The starting design was a 94-residue minibinder that lay against its target with two β-strands paired to target strands. The target was a von Hippel-Lindau disease tumour suppressor beta domain-containing protein from Chlamydomonadales, possibly represented here by a single domain.

Starting binder: GYEIEFEPDYENQYVIVTIEPVDESQGNIRLRITESNPYRPPQQIFLWAGNLTVKTTPTFDGDYATITFEIYVEDDDGNYVLIEEREFRLRRRQ

Target: MEAPPEAASPPTCSWTDHTTGPTKLVIKNSSGKRVQLVWLSYDGADQIYNVLEDGQEAQQDTYSTHVWELRDEDGVRILQYAGPPAKLQVLQAGVSVVGLPPTPSAEAEQPPPGP

In the binder's third strand, N28, R30 and R32 formed backbone hydrogen bonds along target V95, V97 and G99. In its fourth, F46 and W48 did the same with target A82 and Q80, while their side chains lay against target W15, P10 and P11. Binder T53, Y72 and Y80 met the target's N-terminal loop around A8, and binder Q43 reached target S64 and P84.

All structures and binding outcomes described here were computed, and none was measured. Each variant was made from, and compared with, the best design up to that point, called the reference. Mutations always refer to the binder, and target residues are identified as such.

Q43→S was expected to hurt binding severely. The glutamine, in a binder loop, had hydrogen-bonded to target S64 and rested against both that residue and target P84, whereas serine made no lasting contact. Serine can also form hydrogen bonds, but was probably too short to span the gap.

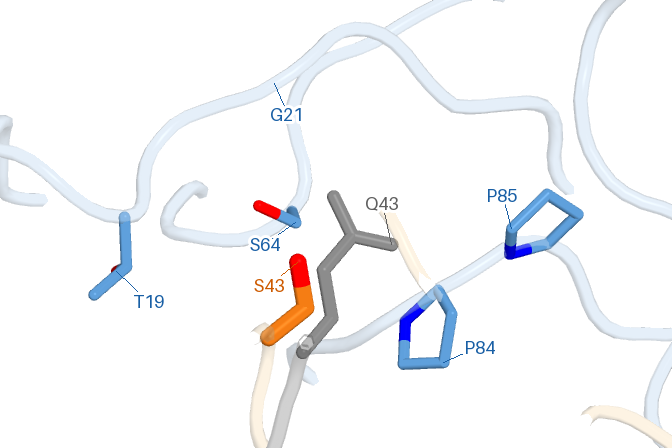
Q43→S near target S64 and P84, with the old side chain in gray, the new one in orange and target residues in blue. Each close-up shows one of several predicted models, with close polar atoms joined by dashes; only those that persist from model to model count as bonds in the text.

A49→Q was expected to do great harm to binding. The alanine, on the fourth strand, had only grazed target I78 and L79, and the glutamine variant could not be placed on the target with confidence. A larger, polar side chain may have been hard to accommodate beside these hydrophobic residues, although without a reliable model this remained a guess.

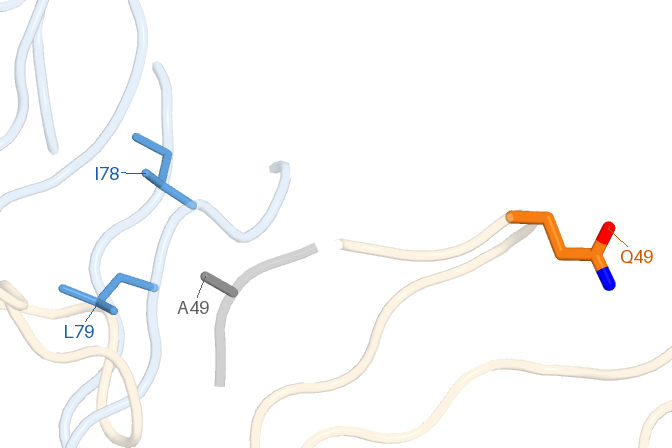
A49→Q beside target I78 and L79, with the variant superimposed on the reference pose.

With R40→D, binding was expected to stay about the same. The loop arginine had leaned on target P22, while aspartate had no persistent partner, and binder F46 also lost touch with target W15. Tolerance of a charge reversal suggested that the arginine contributed little, and it was left in place.

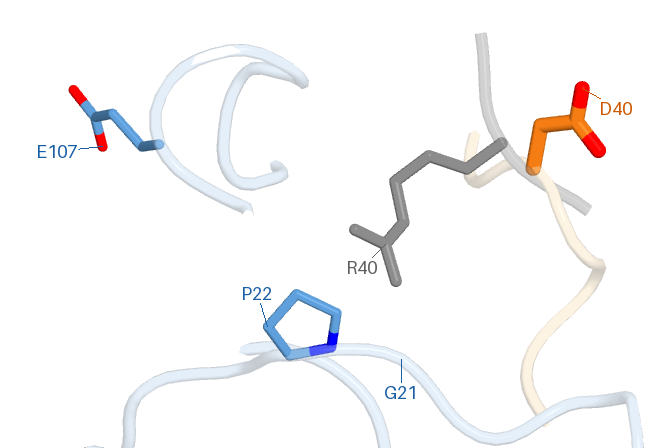
R40→D near target G21, P22 and E107.

T53→V was expected to hurt binding badly. On the fifth strand, threonine had sat against target A8 and hydrogen-bonded to its backbone. Valine, similar in shape but lacking the hydroxyl, touched target P10 instead. In this reference, the new nonpolar contact apparently did not make up for the lost hold on target A8.

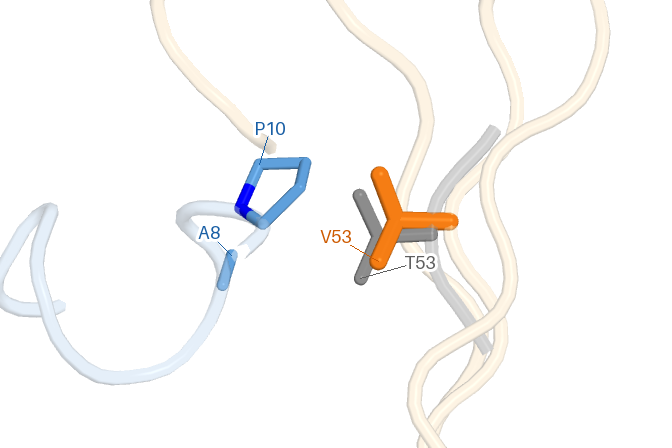
T53→V with target A8 and P10.

W48→I was expected to help binding, and the variant became the reference. Tryptophan had hydrogen-bonded to the backbone of target A8 and covered target P10, P11 and Q80. Isoleucine gave up target A8 and P11, kept the other contacts, including the backbone bond to target Q80, and added target R77. Elsewhere, binder N28 gained a backbone bond to target A93. A compact, β-branched residue suits a strand and may have let the two proteins settle together more easily.

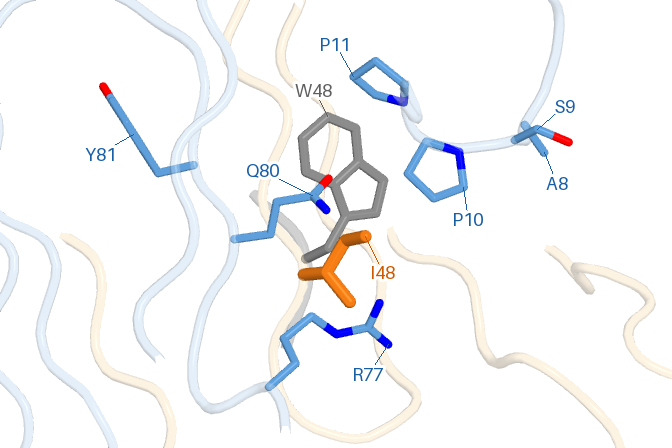
W48→I among target A8, P10, P11, R77 and Q80.

Q26→E was expected to make little difference and was not kept. Neither glutamine nor glutamate at this loop position held a stable contact with the target, so the added charge had no evident partner to attract or repel.

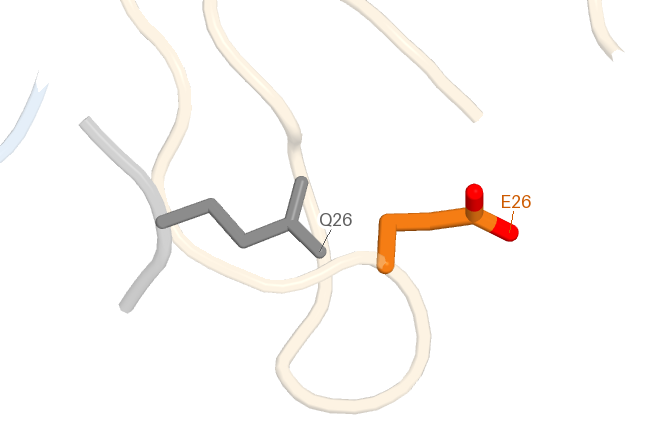
Q26→E, with the old binder superimposed on the new pose and no target residue near enough to be drawn.

T53→L was expected to help, and was carried forward alongside I48. In this reference, threonine no longer bonded to target A8 and merely brushed target P10. Leucine packed against that proline, although binder Y80 lost contact with target S9. Valine had also reached target P10 and fared badly, so that contact alone was not the explanation. Leucine's greater length may have mattered, as may the fact that the threonine now had no hydrogen bond to lose.

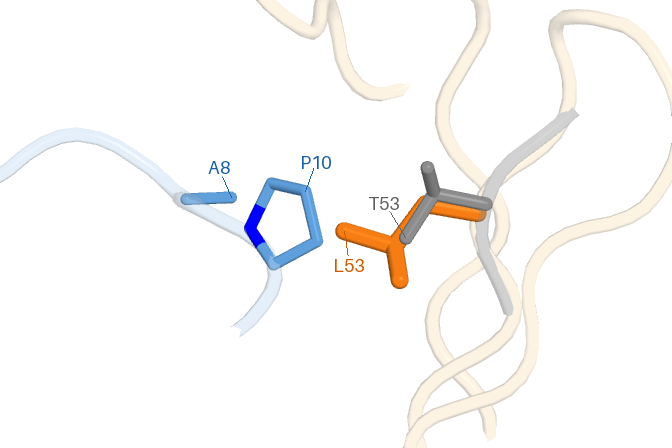
T53→L with target A8 and P10.

F46→W was expected to hurt binding. Phenylalanine had lain against target P11 and W15. The larger indole spread over target S9, P10 and P11 but left target W15, while the backbone bond to target A82 held. Binder P41 also parted from target H18. In this pose, wider coverage of the proline-rich loop seemed a poor exchange for the aromatic contact.

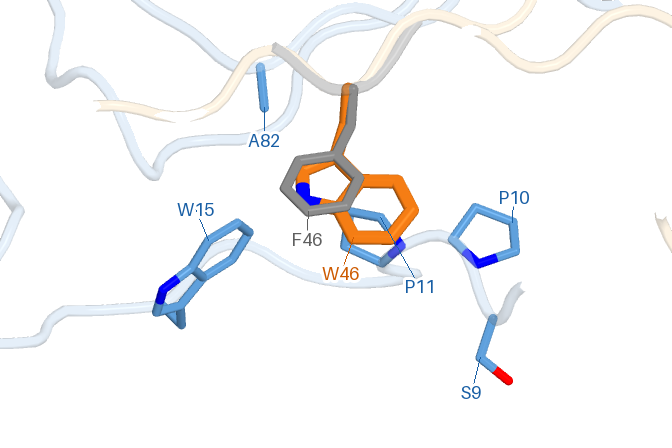
F46→W among target S9, P10, P11, W15 and A82.

For I45→V + F46→R + L53→E, the expectation was a large loss of binding. Valine kept target P84 but no longer reached target Y81. Arginine retained the backbone bond to target A82 without packing against target P11 or W15, and glutamate still touched target P10. The binder shifted, separating its P41 from target H18 and T19 and loosening its Q43 from target S64. Placing charges against a largely nonpolar surface was a plausible cause, but no single mutation could be blamed.

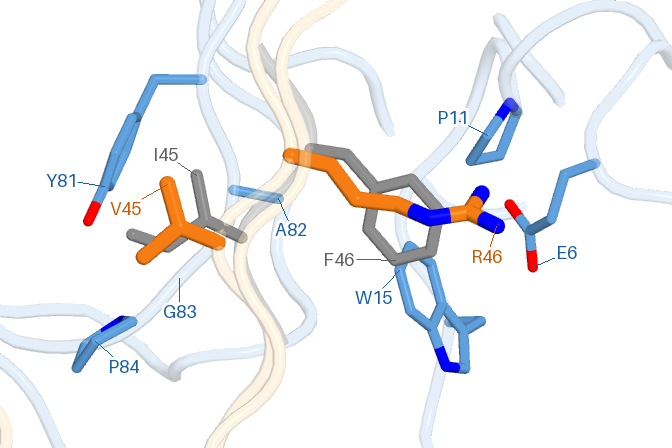
F46→R and I45→V near target P11, W15, Y81 and P84.

R30→E was expected to leave binding essentially unchanged. Both residues made the same backbone bonds to target V95 and V97, though contact between binder P41 and target H18 lapsed. Because this third-strand position bound through its main chain, its charge probably mattered little. The arginine was retained.

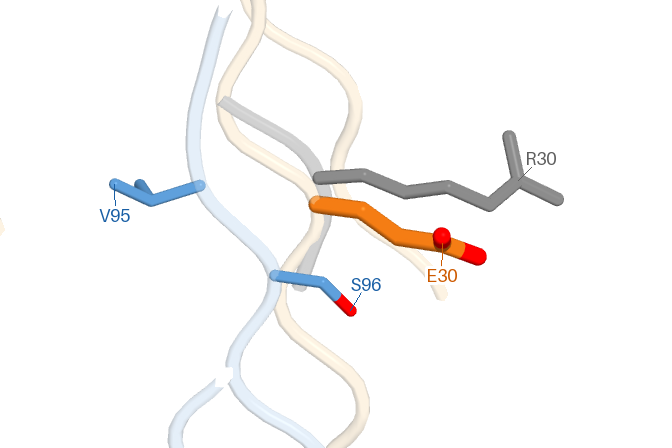
R30→E beside target V95 and S96.

L31→I was likewise expected to be about neutral and was not adopted. Leucine had packed against target V97, which its isomer only skimmed. Close packing at this point on the third strand therefore appeared dispensable, at least while the residue stayed hydrophobic.

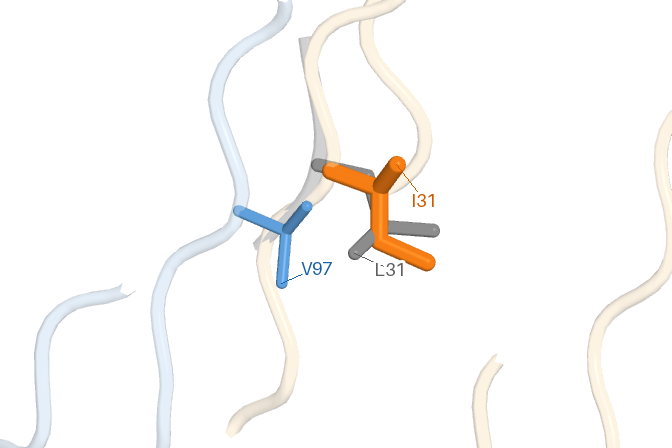
L31→I next to target V97.

N28→M + Y39→H + F46→L was expected to hurt binding greatly. Methionine kept the backbone bond to target V95 but not the one to target A93, and neither residue at position 39 engaged the target consistently. Leucine preserved contact with target P11 and the bond to target A82, but lost target W15. Binder L53 moved from target P10 to A8, and binder P41 left target H18. Both the weaker strand pairing and the missing aromatic ring could have contributed.

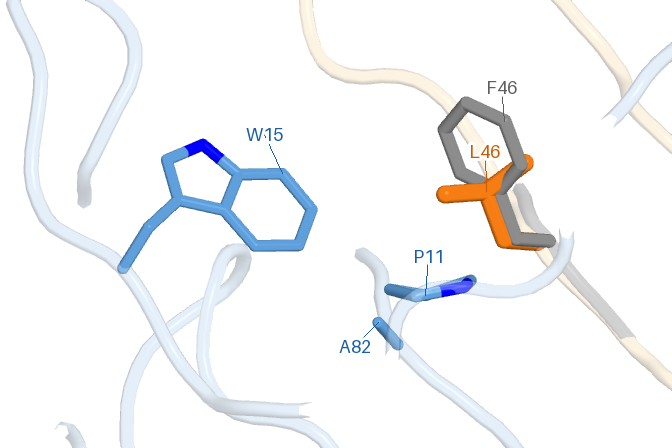
F46→L with target P11, W15 and A82.

G27→D + I45→V + F46→W was expected to hurt. Glycine had lightly touched target A93 and G94, whereas aspartate found no regular partner. Valine maintained contact with target Y81 and P84, and tryptophan again covered target S9 to P11 at the expense of target W15. The pose shifted: binder T34 met target V98 and made a backbone bond to target G99, but binder N28 and R30 lost their bonds to target V95 and V97, respectively, and binder I29 left target V95. Since F46→W had been unfavorable alone, the share of the other mutations was unclear.

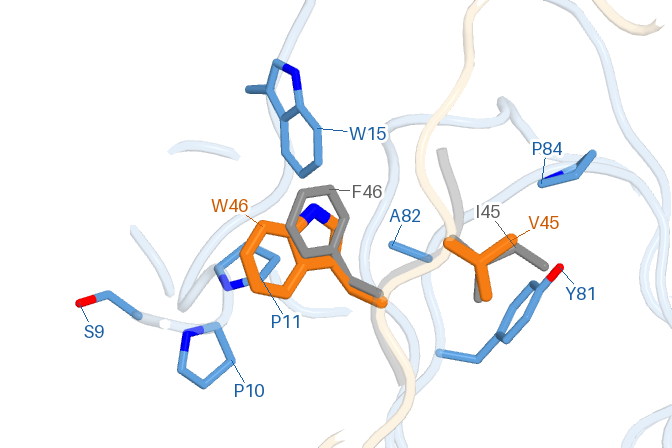
F46→W and I45→V near target S9, P10, P11, W15, Y81 and P84.

Q44→K was expected to hurt binding. Glutamine and lysine alike made only glancing contact with target A82, G83 and P84, although neighboring binder Q43 stopped packing against target S64. The mutation may have disturbed the loop, but its own contacts did not explain the result.

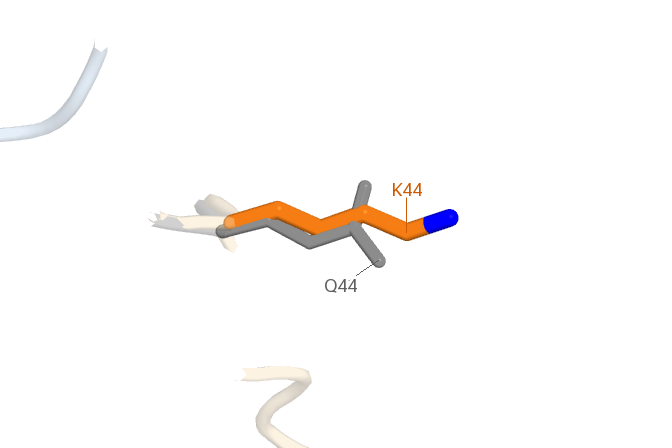
Q44→K, with no target residue close enough to be drawn.

N28→D was expected neither to help nor to hurt appreciably, and the reference stood. Aspartate, close to asparagine in size, preserved the backbone bonds to target A93 and V95. Binder P41 again lost target H18, a contact that seemed unimportant given that neutral variants also lacked it.

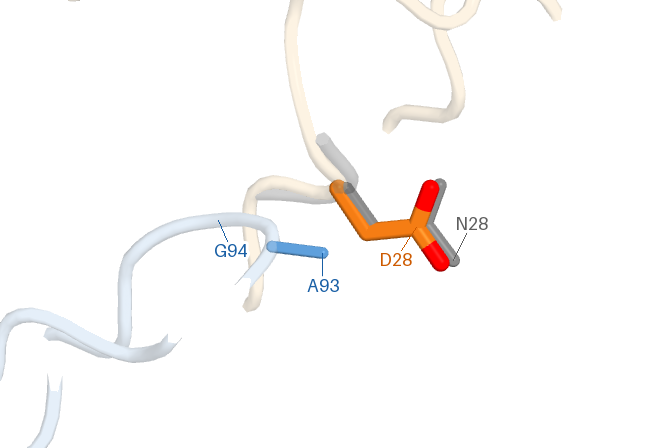
N28→D beside target A93 and G94.

Y39→L was expected to have little effect and was set aside. Neither side chain at this loop position stayed in contact with the target, and the only loss was again between binder P41 and target H18. The tyrosine ring appeared to add little to the interface.

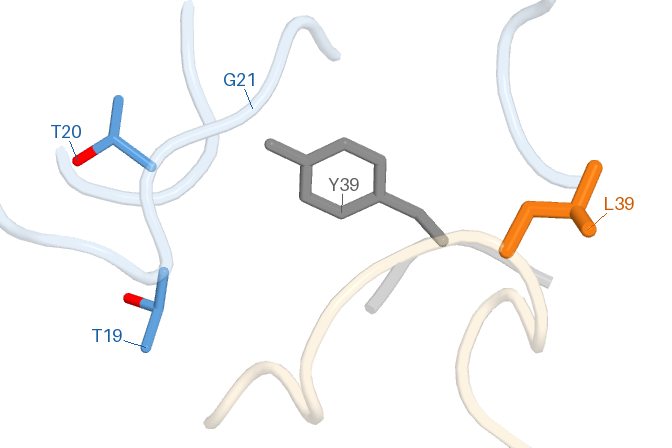
Y39→L near target T19, T20 and G21.

G27→I + T34→D + F46→W was expected to help binding, and all three mutations entered the reference. Isoleucine packed against target V95, where glycine had only brushed target A93 and G94. Aspartate reached target P102, whereas threonine had lacked a stable contact. Tryptophan now covered target S9, P10 and P11 while keeping target W15 and the backbone bond to target A82.

The binder also shifted, and its third strand slid two residues along the target. Binder Q26 now paired with target V95, binder N28 with target V95 and V97, and binder R30 with target V97 and G99. Binder I29 and L31 lost their packing against target V95 and V97, respectively. The new register may have allowed the indole to reach both the prolines and target W15, but the benefit could be assigned only to the combination.

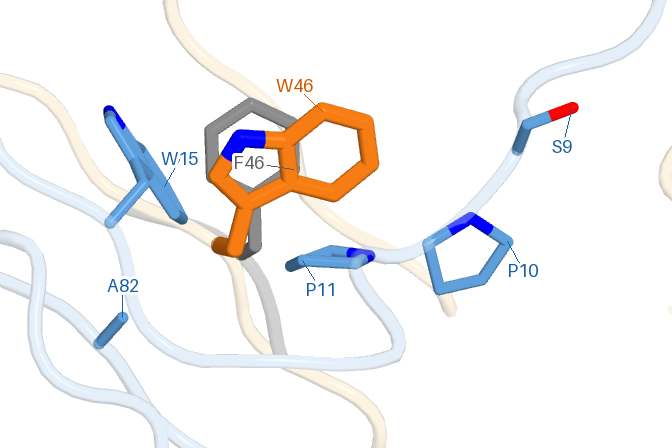
F46→W with target S9, P10, P11, W15 and A82.

Q44→I was expected to hurt. In the new pose, glutamine had hydrogen-bonded to target T19. Isoleucine could not do so and only grazed target A82, G83 and P84. Binder Q43 regained its bond to target S64 and binder I45 its contact with target Y81, but binder R32, P41 and P42 came away from target P101, T20 and T19, respectively. The missing hydrogen bond probably contributed, though lysine had also fared worse when that bond was absent from the reference, suggesting that glutamine suited the loop in other ways too.

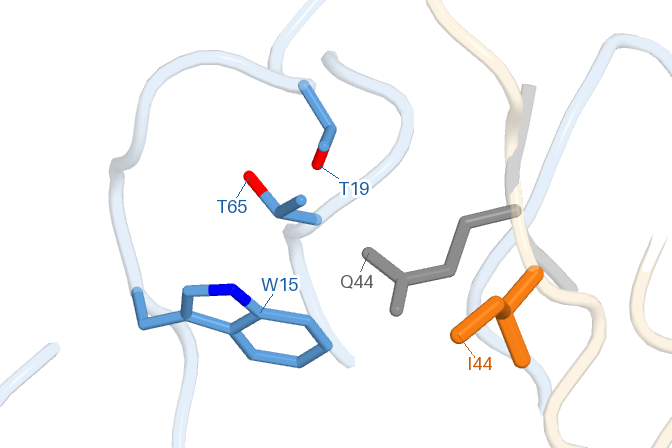
Q44→I near target W15, T19 and T65.

The best design overall carried G27→I + T34→D + F46→W + W48→I + T53→L. It was expected to bind far better than the starting design, and its interface was modelled with confidence.

Final binder: GYEIEFEPDYENQYVIVTIEPVDESQINIRLRIDESNPYRPPQQIWLIAGNLLVKTTPTFDGDYATITFEIYVEDDDGNYVLIEEREFRLRRRQ

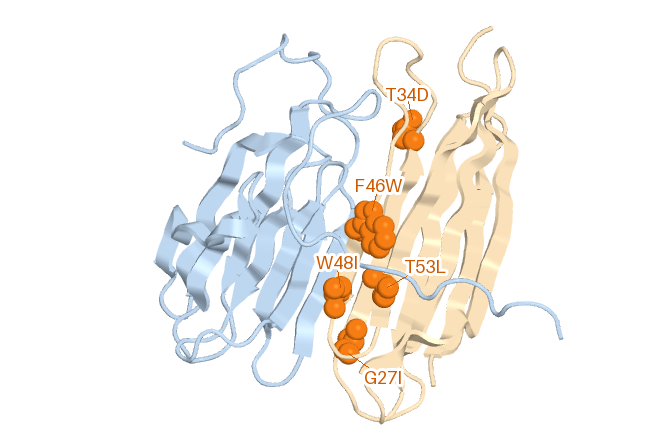
The whole final complex, with the target in pale blue, the binder in pale orange and side chains that differ from the start as orange spheres.

Overall, the predictions favored a binder that paired with two target strands, through its positions 26, 28 and 30 along target V95 to G99, and its positions 46 and 48 at target A82 and Q80. The first group bound through the backbone and, before the register shift, tolerated an acidic residue at each position in turn. Around this pairing, the favored side chains were mostly hydrophobic: binder I48 against target P10, R77 and Q80, binder L53 against target A8 and P10, and binder L47 against target L79, Y81 and V97. Position 46 did best with an aromatic ring that reached target W15 as well as P11. Tryptophan achieved this only together with I27, against target V95, and D34, against target P102.

The predictions also favored keeping glutamine at binder positions 43 and 44, near target P84 and T19, and the small alanine at 49. They argued against serine at 43, lysine or isoleucine at 44, glutamine at 49 and, at least alongside W48, valine at 53. Combinations that removed the aromatic ring at 46 were also among the changes to avoid.